Biochemist: The target is UPF0102 protein DIW44_01500 from Chloroflexota: MGKWGEDCAFTFLESKGFTMMARNVRTPAGEIDLIALDNGCAVFVEVKTRSHHQAGYPEEAVTEEKLEHMIDSAEHWLQDHTEYENNWRLDVVAVTGEINTQNPQIEWFENAA

The starting antibody Fv, numbered sequentially along each chain, is: VH: QVQLVQSGAEVKKPGASVKVSCKASGFTFRINRIHWVRQAPGQRLEWMGWIQPFNGNTIYDAKFQGRVTITRDTSASTAYMELSSLRSEDTAVYYCARSGFYPAEDNVWGQGTLVTVSS VL: DIVMTQSPDSLAVSLGERATINCKSSQSLKSSGSDIDGLAWYQQKPGQPPKLLIYWASTRASGVPDRFSGSGSGTDFTLTISSLQAEDVAVYYCKQAYTGDTFGGGTKVEIK

Here is the predicted structure of the unmutated complex.
């Protein structure tokens, strides 16, 4: 599930012209699913995979706790990549579909927090 | 308690700049967007832009691009809005407001700051 | 750029009667694959900051009386006050939060 969702998000972001830099990056504060470049901006991506779209509820939303961990993880990575320390953001890519389908639904939330 | 407290009223001459502060308390400042909205006397609300405190990223409405600068000091839990090259039509009440990760789930407004631009 | 159009500009309604305010956006306020509309309603009384009434088109904010309800989807939205009370005299704004933020022009509600 997670590998498939990350592969889908990776391909989607490539199709948007992003340069994909890294996947599954471990930091002391947690793991970063994808790191990409968009015109010199470092984009830290959380990938959310689900089998069906849930209406009316933000269960797939990034909680305050998760958001804090994403920020801390990105800041750790930026300590070793200081060229991006003033030009970065967080995005969320939600991938909806059954594992290994070729046409998943993708929602891309730029500046997710 | 959750609140946003703004700096006091200002009187400015045309061509000057004004900087309004917005201090947050009772919530985690660095993960909540801060918006700036103004309202001229008898006029509609006008959105000016927002800032993400954790990275300092901003988005401005096209009407204010080039004249507005939104900043923050995360250690002071404070956002700032500076408007330059003031004109009489910039006379308005300026509000800051918080939104959470999803817009409109929790929306806290500052008390407003009257900025009067007169010669 | 999303344009938000409210109607009417002003509305006079007798106490206890229904008030209906419309808001139309120039494009859909739903993200792809989401049933959530990025539309909110605010109430503003003179000398006060706006107060959130409704978010996600139809969800009532905490502490907002049951007489306030929101409906609609996509591009067409409605705020309804089922039984107007004296304290409901205010200007009402819709706001999109799909991309940037944009307020409607406002609707002044008065007692007839």
């Amino acid at each position: 599930m997670g590998k498939w969702g990350e592969d889908c998000a990776f391909t989607f972001l490539e199709s948007k012209g992003f340069t994909m830099m890294a996947r599954n990056v471990r930091t002391p504060a947690g793991e970063i699913d994808l790191i990409a470049l968009d015109n010199g901006c470092a984009v830290f991506v959380e990938v959310k995979t689900r089998s069906h779209h849930q209406a009316g509820y933000p269960e797939e939303a990034v909680t305050e706790e998760k958001l804090e961990h994403m920020i801390d993880s990105a800041e750790h990575w930026l300590q070793d990549h200081t060229e991006y320390e003033n030009n970065w953001r967080l995005d969320v890519v939600a991938v909806t579909g059954e594992i290994n389908t070729q046409n998943p639904q993708i929602e891309w939330f730029e500046n997710a927090a | 308690q959750v609140q946003l407290v703004q700096s006091g009223a200002e009187v400015k001459k045309p061509g000057a700049s004004v900087k309004v502060s917005c201090k947050a308390s009772g919530f985690t400042f660095r993960i909540n967007r801060i918006h700036w909205v103004r309202q001229a006397p008898g006029q509609r609300l006008e959105w000016m832009g927002w800032i993400q405190p954790f990275n300092g990223n901003t988005i401005y409405d096209a009407k204010f691009q080039g004249r507005v600068t939104i900043t923050r000091d995360t250690s002071a839990s404070t956002a700032y809005m500076e408007l330059s090259s003031l004109r009489s039509e910039d006379t308005a009440v300026y509000y800051c407001a918080r939104s959470g990760f999803y817009p409109a789930e929790d929306n806290v407004w500052g008390q407003g700051t009257l900025v009067t631009v007169s010669s | 750029d999303i344009v938000m159009t409210q109607s009417p500009d002003s509305l006079a309604v007798s106490l206890g009667e229904r008030a209906t305010i419309n808001c139309k956006s120039s494009q859909s306020l739903k993200s792809s694959g989401s049933d959530i509309d990025g539309l909110a309603w605010y109430q503003q009384k003179p000398g006060q900051p706006p107060k959130l009434l409704i978010y996600w088109a139809s969800t009532r904010a905490s502490g907002v009386p049951d007489r306030f309800s929101g409906s609609g989807s996509g591009t067409d939205f409605t705020l309804t006050i089922s039984s107007l009370q004296a304290e409901d005299v205010a200007v009402y704004y819709c706001k999109q939060a799909y991309t940037g933020d944009t307020f409607g022009g406002g609707t002044k509600v008065e007692i007839k």

Structural biologist: All structures and outcomes here are computed predictions, not measurements.

Biochemist: What would you anticipate from heavy-chain N55I, F101G and Y102I with light-chain S32K?

Structural biologist: A large decline in predicted binding. In the template, our best design so far, heavy-chain N55 hydrogen-bonds to the backbone of target W88, F101 rests against target V62, A112 and A113, and Y102 meets target A61. Light-chain S32 grazes target I106. Losing the amide or the rings could matter, but this design cannot be placed reliably.

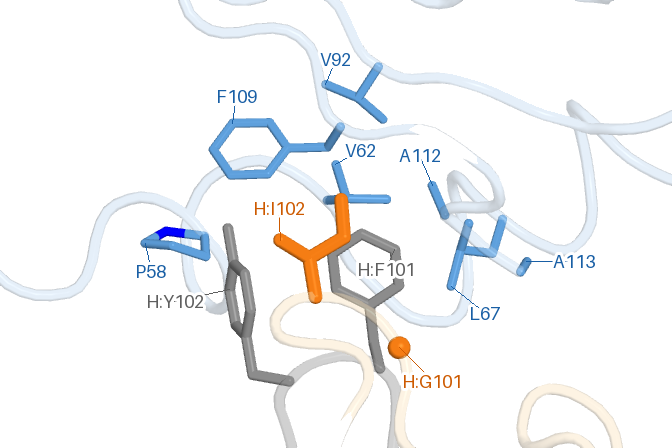
Heavy-chain Y102I and F101G near target V62, A112 and A113, with old side chains gray, new ones orange and target residues blue. In every panel, a dashed line is a polar contact in that particular model; only those that persist from model to model count as bonds in the text.

Biochemist: Are heavy-chain R30Y, I31L and F54H with light-chain G33S predicted to strengthen or weaken binding?

Structural biologist: To weaken it greatly, leaving no trustworthy pose. Tyrosine cannot reproduce heavy-chain R30's salt bridges to target D72 and E75, and histidine is more polar than F54, which nestles among target I71, W88, L90 and A113. Either could hurt, though the other edits may contribute.

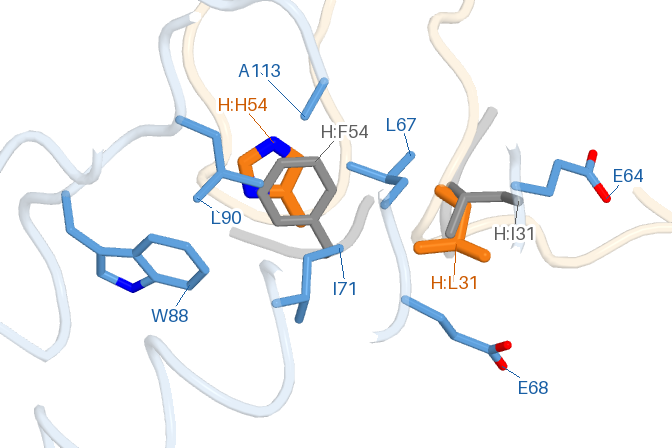
Heavy-chain F54H and I31L near target L67, I71, W88 and L90.

Biochemist: After heavy-chain I31V, F101P and Y102L with light-chain S34N, how well does it bind?

Structural biologist: Probably about as well as before, so the template stays. Heavy-chain 31 trades target I71 for E68, 101 leaves its hydrophobic partners for target E64, and 102 loses steady contact. Light-chain 34 lets go of target E107, but light-chain S32's backbone bonds to it. Gains and losses may cancel.

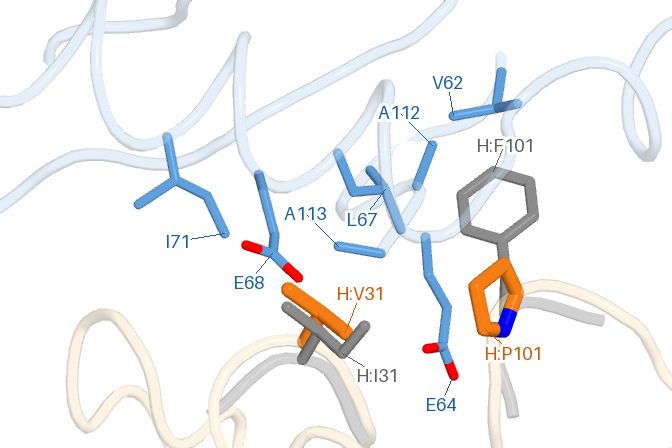
Heavy-chain F101P and I31V near target V62, E64, L67 and E68.

Biochemist: Does heavy-chain Y102L alone weaken or strengthen binding?

Structural biologist: Neither; the prediction is steady, and the template stays. Tyrosine leans on target A61, whereas leucine only brushes A61 and P58. The ring seems dispensable here.

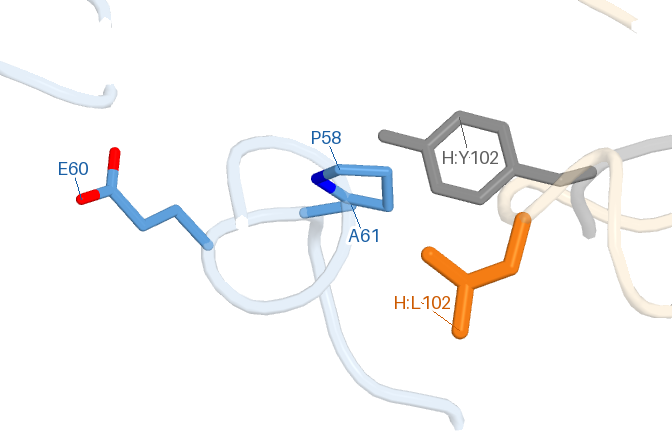
Heavy-chain Y102L near target P58 and A61.

Biochemist: What would you expect from heavy-chain N57D and Y102R with light-chain G33A and S34P?

Structural biologist: A steep predicted decline, without a credible pose. Heavy-chain N57 hydrogen-bonds to target W88's backbone, and aspartate lacks its donor group. Arginine brings charge beside target A61, while the light-chain edits may stiffen the loop near target E107. These effects cannot be separated.

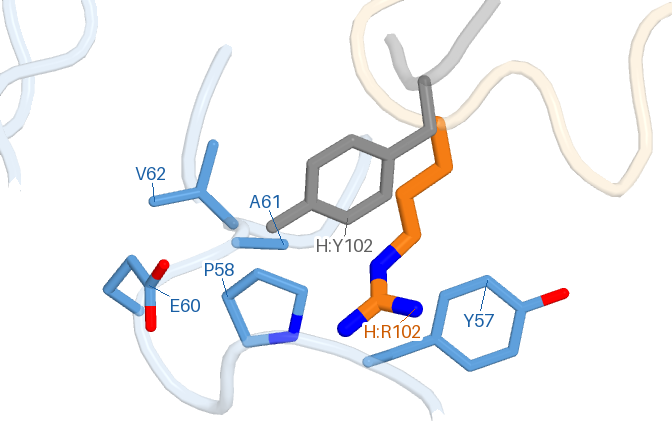
Heavy-chain Y102R near target Y57, P58 and A61.

Biochemist: Is heavy-chain Q52H predicted to strengthen or weaken binding?

Structural biologist: To weaken it sharply. This CDR-H2 glutamine hydrogen-bonds to the backbone of target A113, the last residue shown. The design cannot be positioned with confidence, perhaps because a rigid ring cannot match the flexible amide's reach.

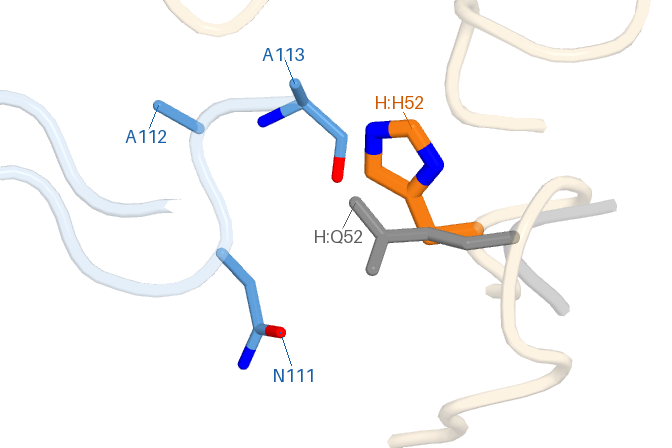
Heavy-chain Q52H near target N111, A112 and A113.

Biochemist: How well does it bind after heavy-chain I31V alone?

Structural biologist: Probably better than before, so this becomes the template. Isoleucine in CDR-H1 contacts E64, L67 and I71 on a target helix; valine contacts E64, L67 and E68. Heavy-chain T28 now reaches target E68, R30 reaches target I71, and N32 hydrogen-bonds to target E64. Removing one carbon may let the loop settle closer.

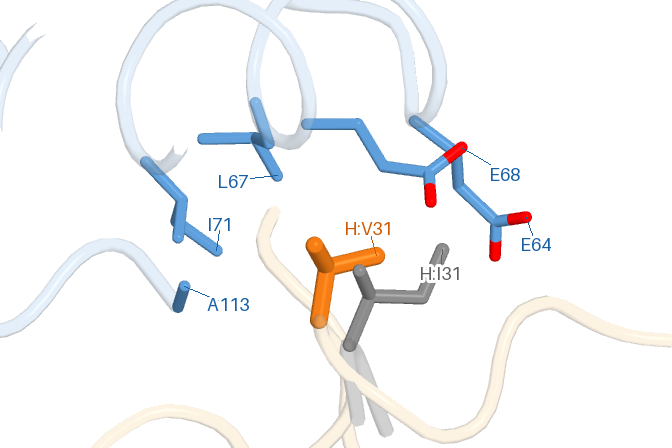
Heavy-chain I31V near target E64, L67, E68 and I71.

Biochemist: Does heavy-chain P103I weaken or strengthen binding?

Structural biologist: It weakens predicted binding. This CDR-H3 proline has no lasting contact. Isoleucine reaches target E59, and heavy-chain Y102 moves from target Y57 to V92 and F109. Those contacts don't explain the loss.

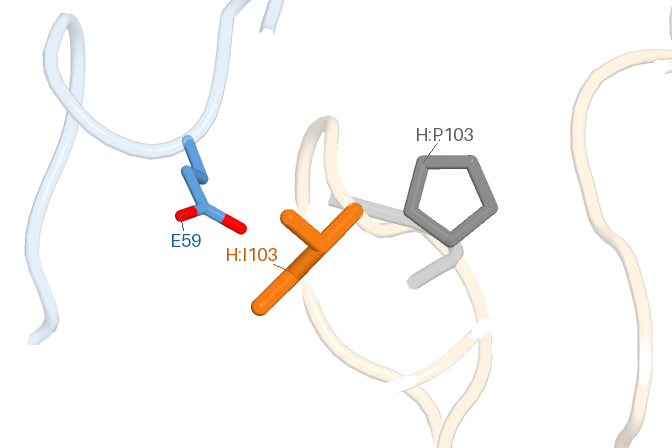
Heavy-chain P103I near target E59.

Biochemist: What do you anticipate for heavy-chain R30S?

Structural biologist: A large predicted decline. Arginine lies against target I71 and forms salt bridges with target D72 and E75; serine holds none of them. New hydrogen bonds elsewhere apparently cannot replace a long, positive side chain on this acidic helix.

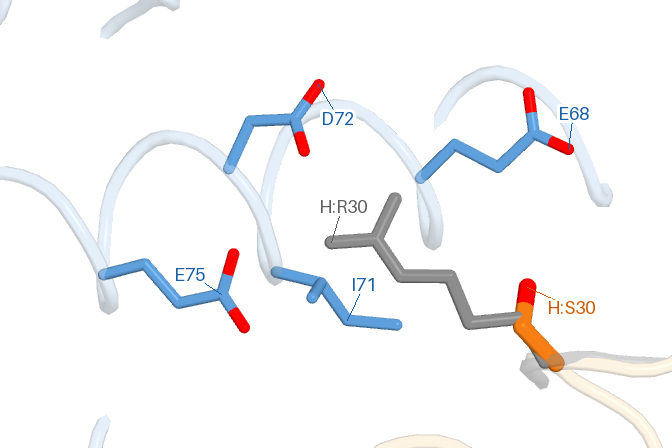
Heavy-chain R30S near target I71, D72 and E75.

Biochemist: Is heavy-chain N55F predicted to strengthen or weaken binding?

Structural biologist: To weaken it severely, with no dependable pose. Asparagine both touches target W88 and bonds to its backbone. Phenylalanine, like isoleucine earlier, cannot make that side-chain hydrogen bond, which may be the problem.

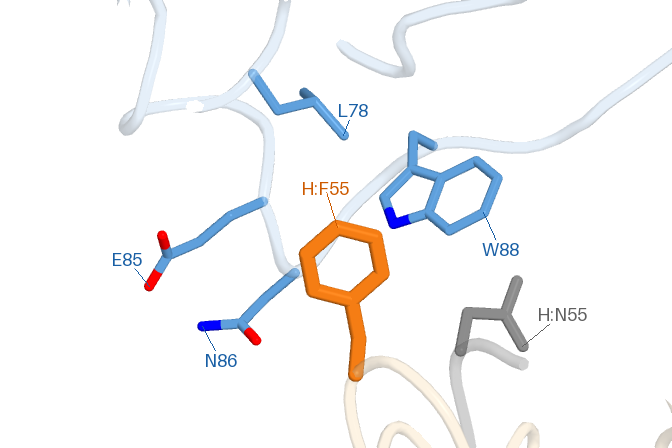
Heavy-chain N55F near target N86 and W88.

Biochemist: After heavy-chain T28S, Y102L and P103I with light-chain D35G, how well does it bind?

Structural biologist: Probably better, and all four edits enter the template. At heavy-chain 28, the side-chain hydrogen bond switches from target E64 to E68, and R30 adds a salt bridge to target E68. Heavy-chain 102 leaves target Y57 for V92, F109 and A112, a hydrophobic patch suited to leucine. Heavy-chain I103 has no steady partner, and light-chain 35 loses its bond to target Q105. Separately, Y102L is neutral and P103I unfavorable in earlier templates, so no single edit can take the credit.

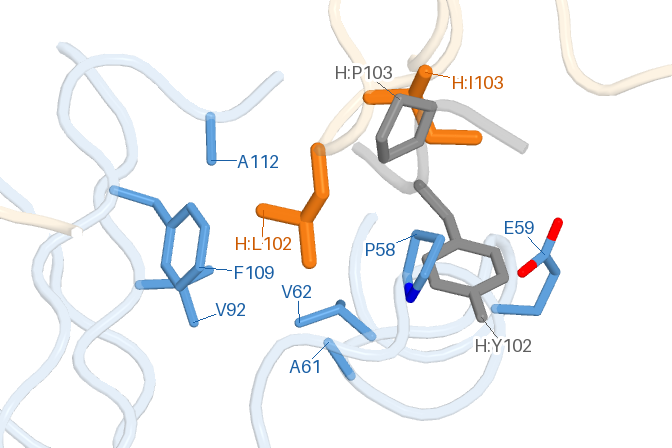
Heavy-chain Y102L and P103I near target E59, V92, F109 and A112.

Biochemist: Do heavy-chain V31R, R33S and F54H with light-chain S34D weaken or strengthen binding?

Structural biologist: They weaken it greatly in the prediction, and the pose is uncertain. Arginine may crowd heavy-chain V31's site on the helix, and serine is probably too short for R33's bonds to the backbone of target N111 and A113. Heavy-chain 54 again turns polar, and light-chain 34 gains charge beside target F109. Any could be responsible.

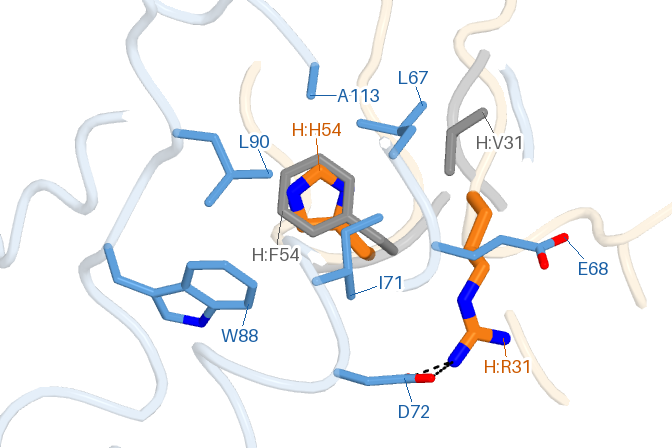
Heavy-chain V31R and F54H near target L67, I71, W88 and L90.

Biochemist: What would you anticipate from light-chain G33Y?

Structural biologist: A predicted decline. This CDR-L1 glycine pairs backbone to backbone with target W108. Tyrosine instead contacts target K48, T49, R50 and A94, with hydrogen bonds to R50 and E107. The pose shifts, and heavy-chain F101 loses target V62 and L67. Accommodating the ring seems to cost more than it brings.

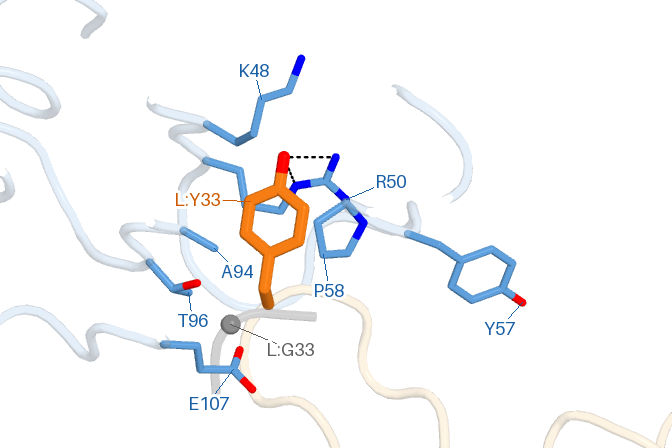
Light-chain G33Y near target K48, R50, A94 and E107, with the old binder laid onto the new pose.

Biochemist: Is heavy-chain L102I predicted to strengthen or weaken binding?

Structural biologist: Neither; it stays about the same, and the template keeps leucine. Isoleucine retains target V92 and F109, adds P58, and swaps packing against A112 for a backbone hydrogen bond. The patch appears to accept either shape.

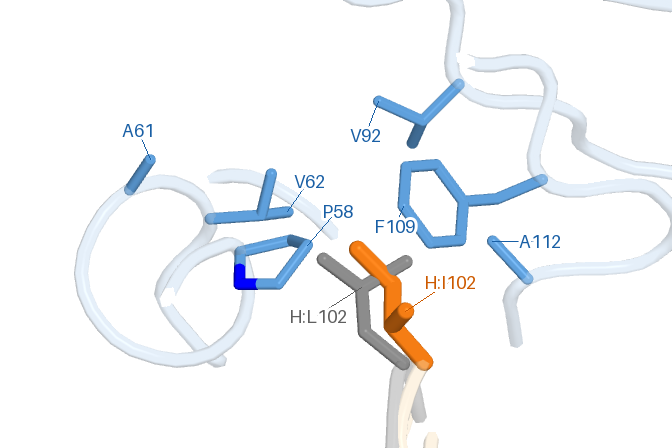
Heavy-chain L102I near target P58, V92, F109 and A112.

Biochemist: How well does it bind after heavy-chain V31W, L102S and I103L with light-chain S34F?

Structural biologist: Probably far less well, with no convincing placement. Tryptophan may be too large between target E64, L67, E68 and I71, and serine removes hydrophobic surface facing target V92 and F109. Phenylalanine could also disturb light-chain 34's backbone pairing with target W108. The cause remains unresolved.

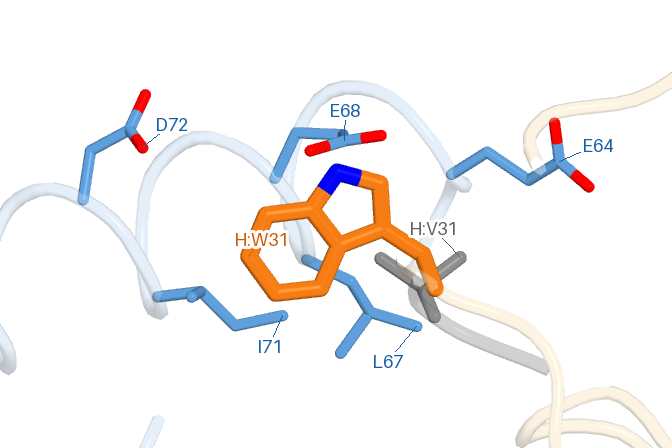
Heavy-chain V31W near target L67, E68 and I71, with the variant laid onto the earlier design's pose.

Biochemist: Does heavy-chain F54L weaken or strengthen binding?

Structural biologist: It weakens predicted binding drastically, leaving no reliable pose. Phenylalanine sits among target I71, W88, L90 and A113. Leucine is also hydrophobic, so the ring's size and flatness probably matter, consistent with both designs carrying the smaller, polar histidine.

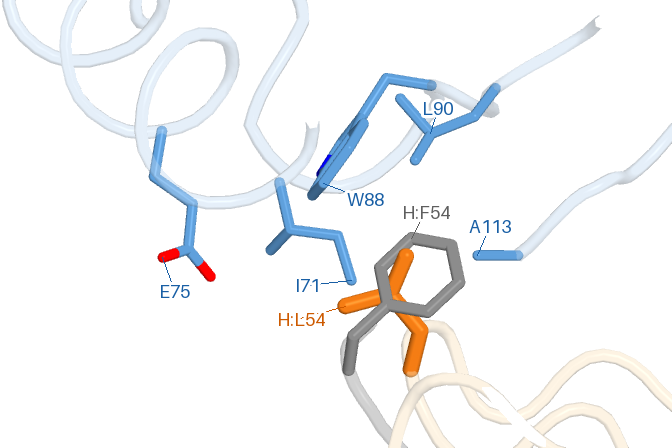
Heavy-chain F54L near target I71, W88, L90 and A113.

Biochemist: Which design is best overall?

Structural biologist: The one with heavy-chain T28S, I31V, Y102L and P103I plus light-chain D35G. It is predicted to bind far better than the start, with moderate confidence in its interface: VH: QVQLVQSGAEVKKPGASVKVSCKASGFSFRVNRIHWVRQAPGQRLEWMGWIQPFNGNTIYDAKFQGRVTITRDTSASTAYMELSSLRSEDTAVYYCARSGFLIAEDNVWGQGTLVTVSS VL: DIVMTQSPDSLAVSLGERATINCKSSQSLKSSGSGIDGLAWYQQKPGQPPKLLIYWASTRASGVPDRFSGSGSGTDFTLTISSLQAEDVAVYYCKQAYTGDTFGGGTKVEIK

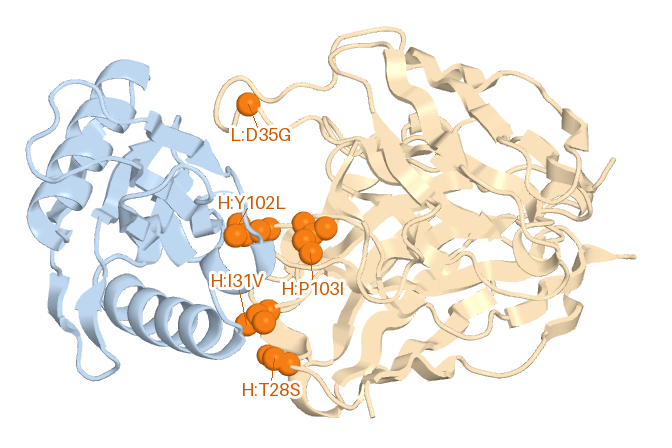
The final complex, with the target pale blue, the binder pale orange and side chains that differ from the start as orange spheres.

Biochemist: What does this target want from a binder?

Structural biologist: On the heavy chain, the predictions favor arginine at 30 for target E68, D72 and E75, a compact valine at 31 against the same helix, and phenylalanine at 54 beside target I71, W88 and L90. They favor amides at 52 and 55 for the backbone of target A113 and W88, and accept leucine or isoleucine at 102 against target V92 and F109. Heavy-chain S28, R33 and F101 add contacts, though none is tested alone. On the light chain, they favor glycine at 33, where the loop pairs with target W108.

They argue against removing the charge at heavy-chain 30, replacing the ring at 54, or putting rings at heavy-chain 52 or 55 or light-chain 33. Bulk at heavy-chain 31 also looks risky, though that evidence comes from combined edits.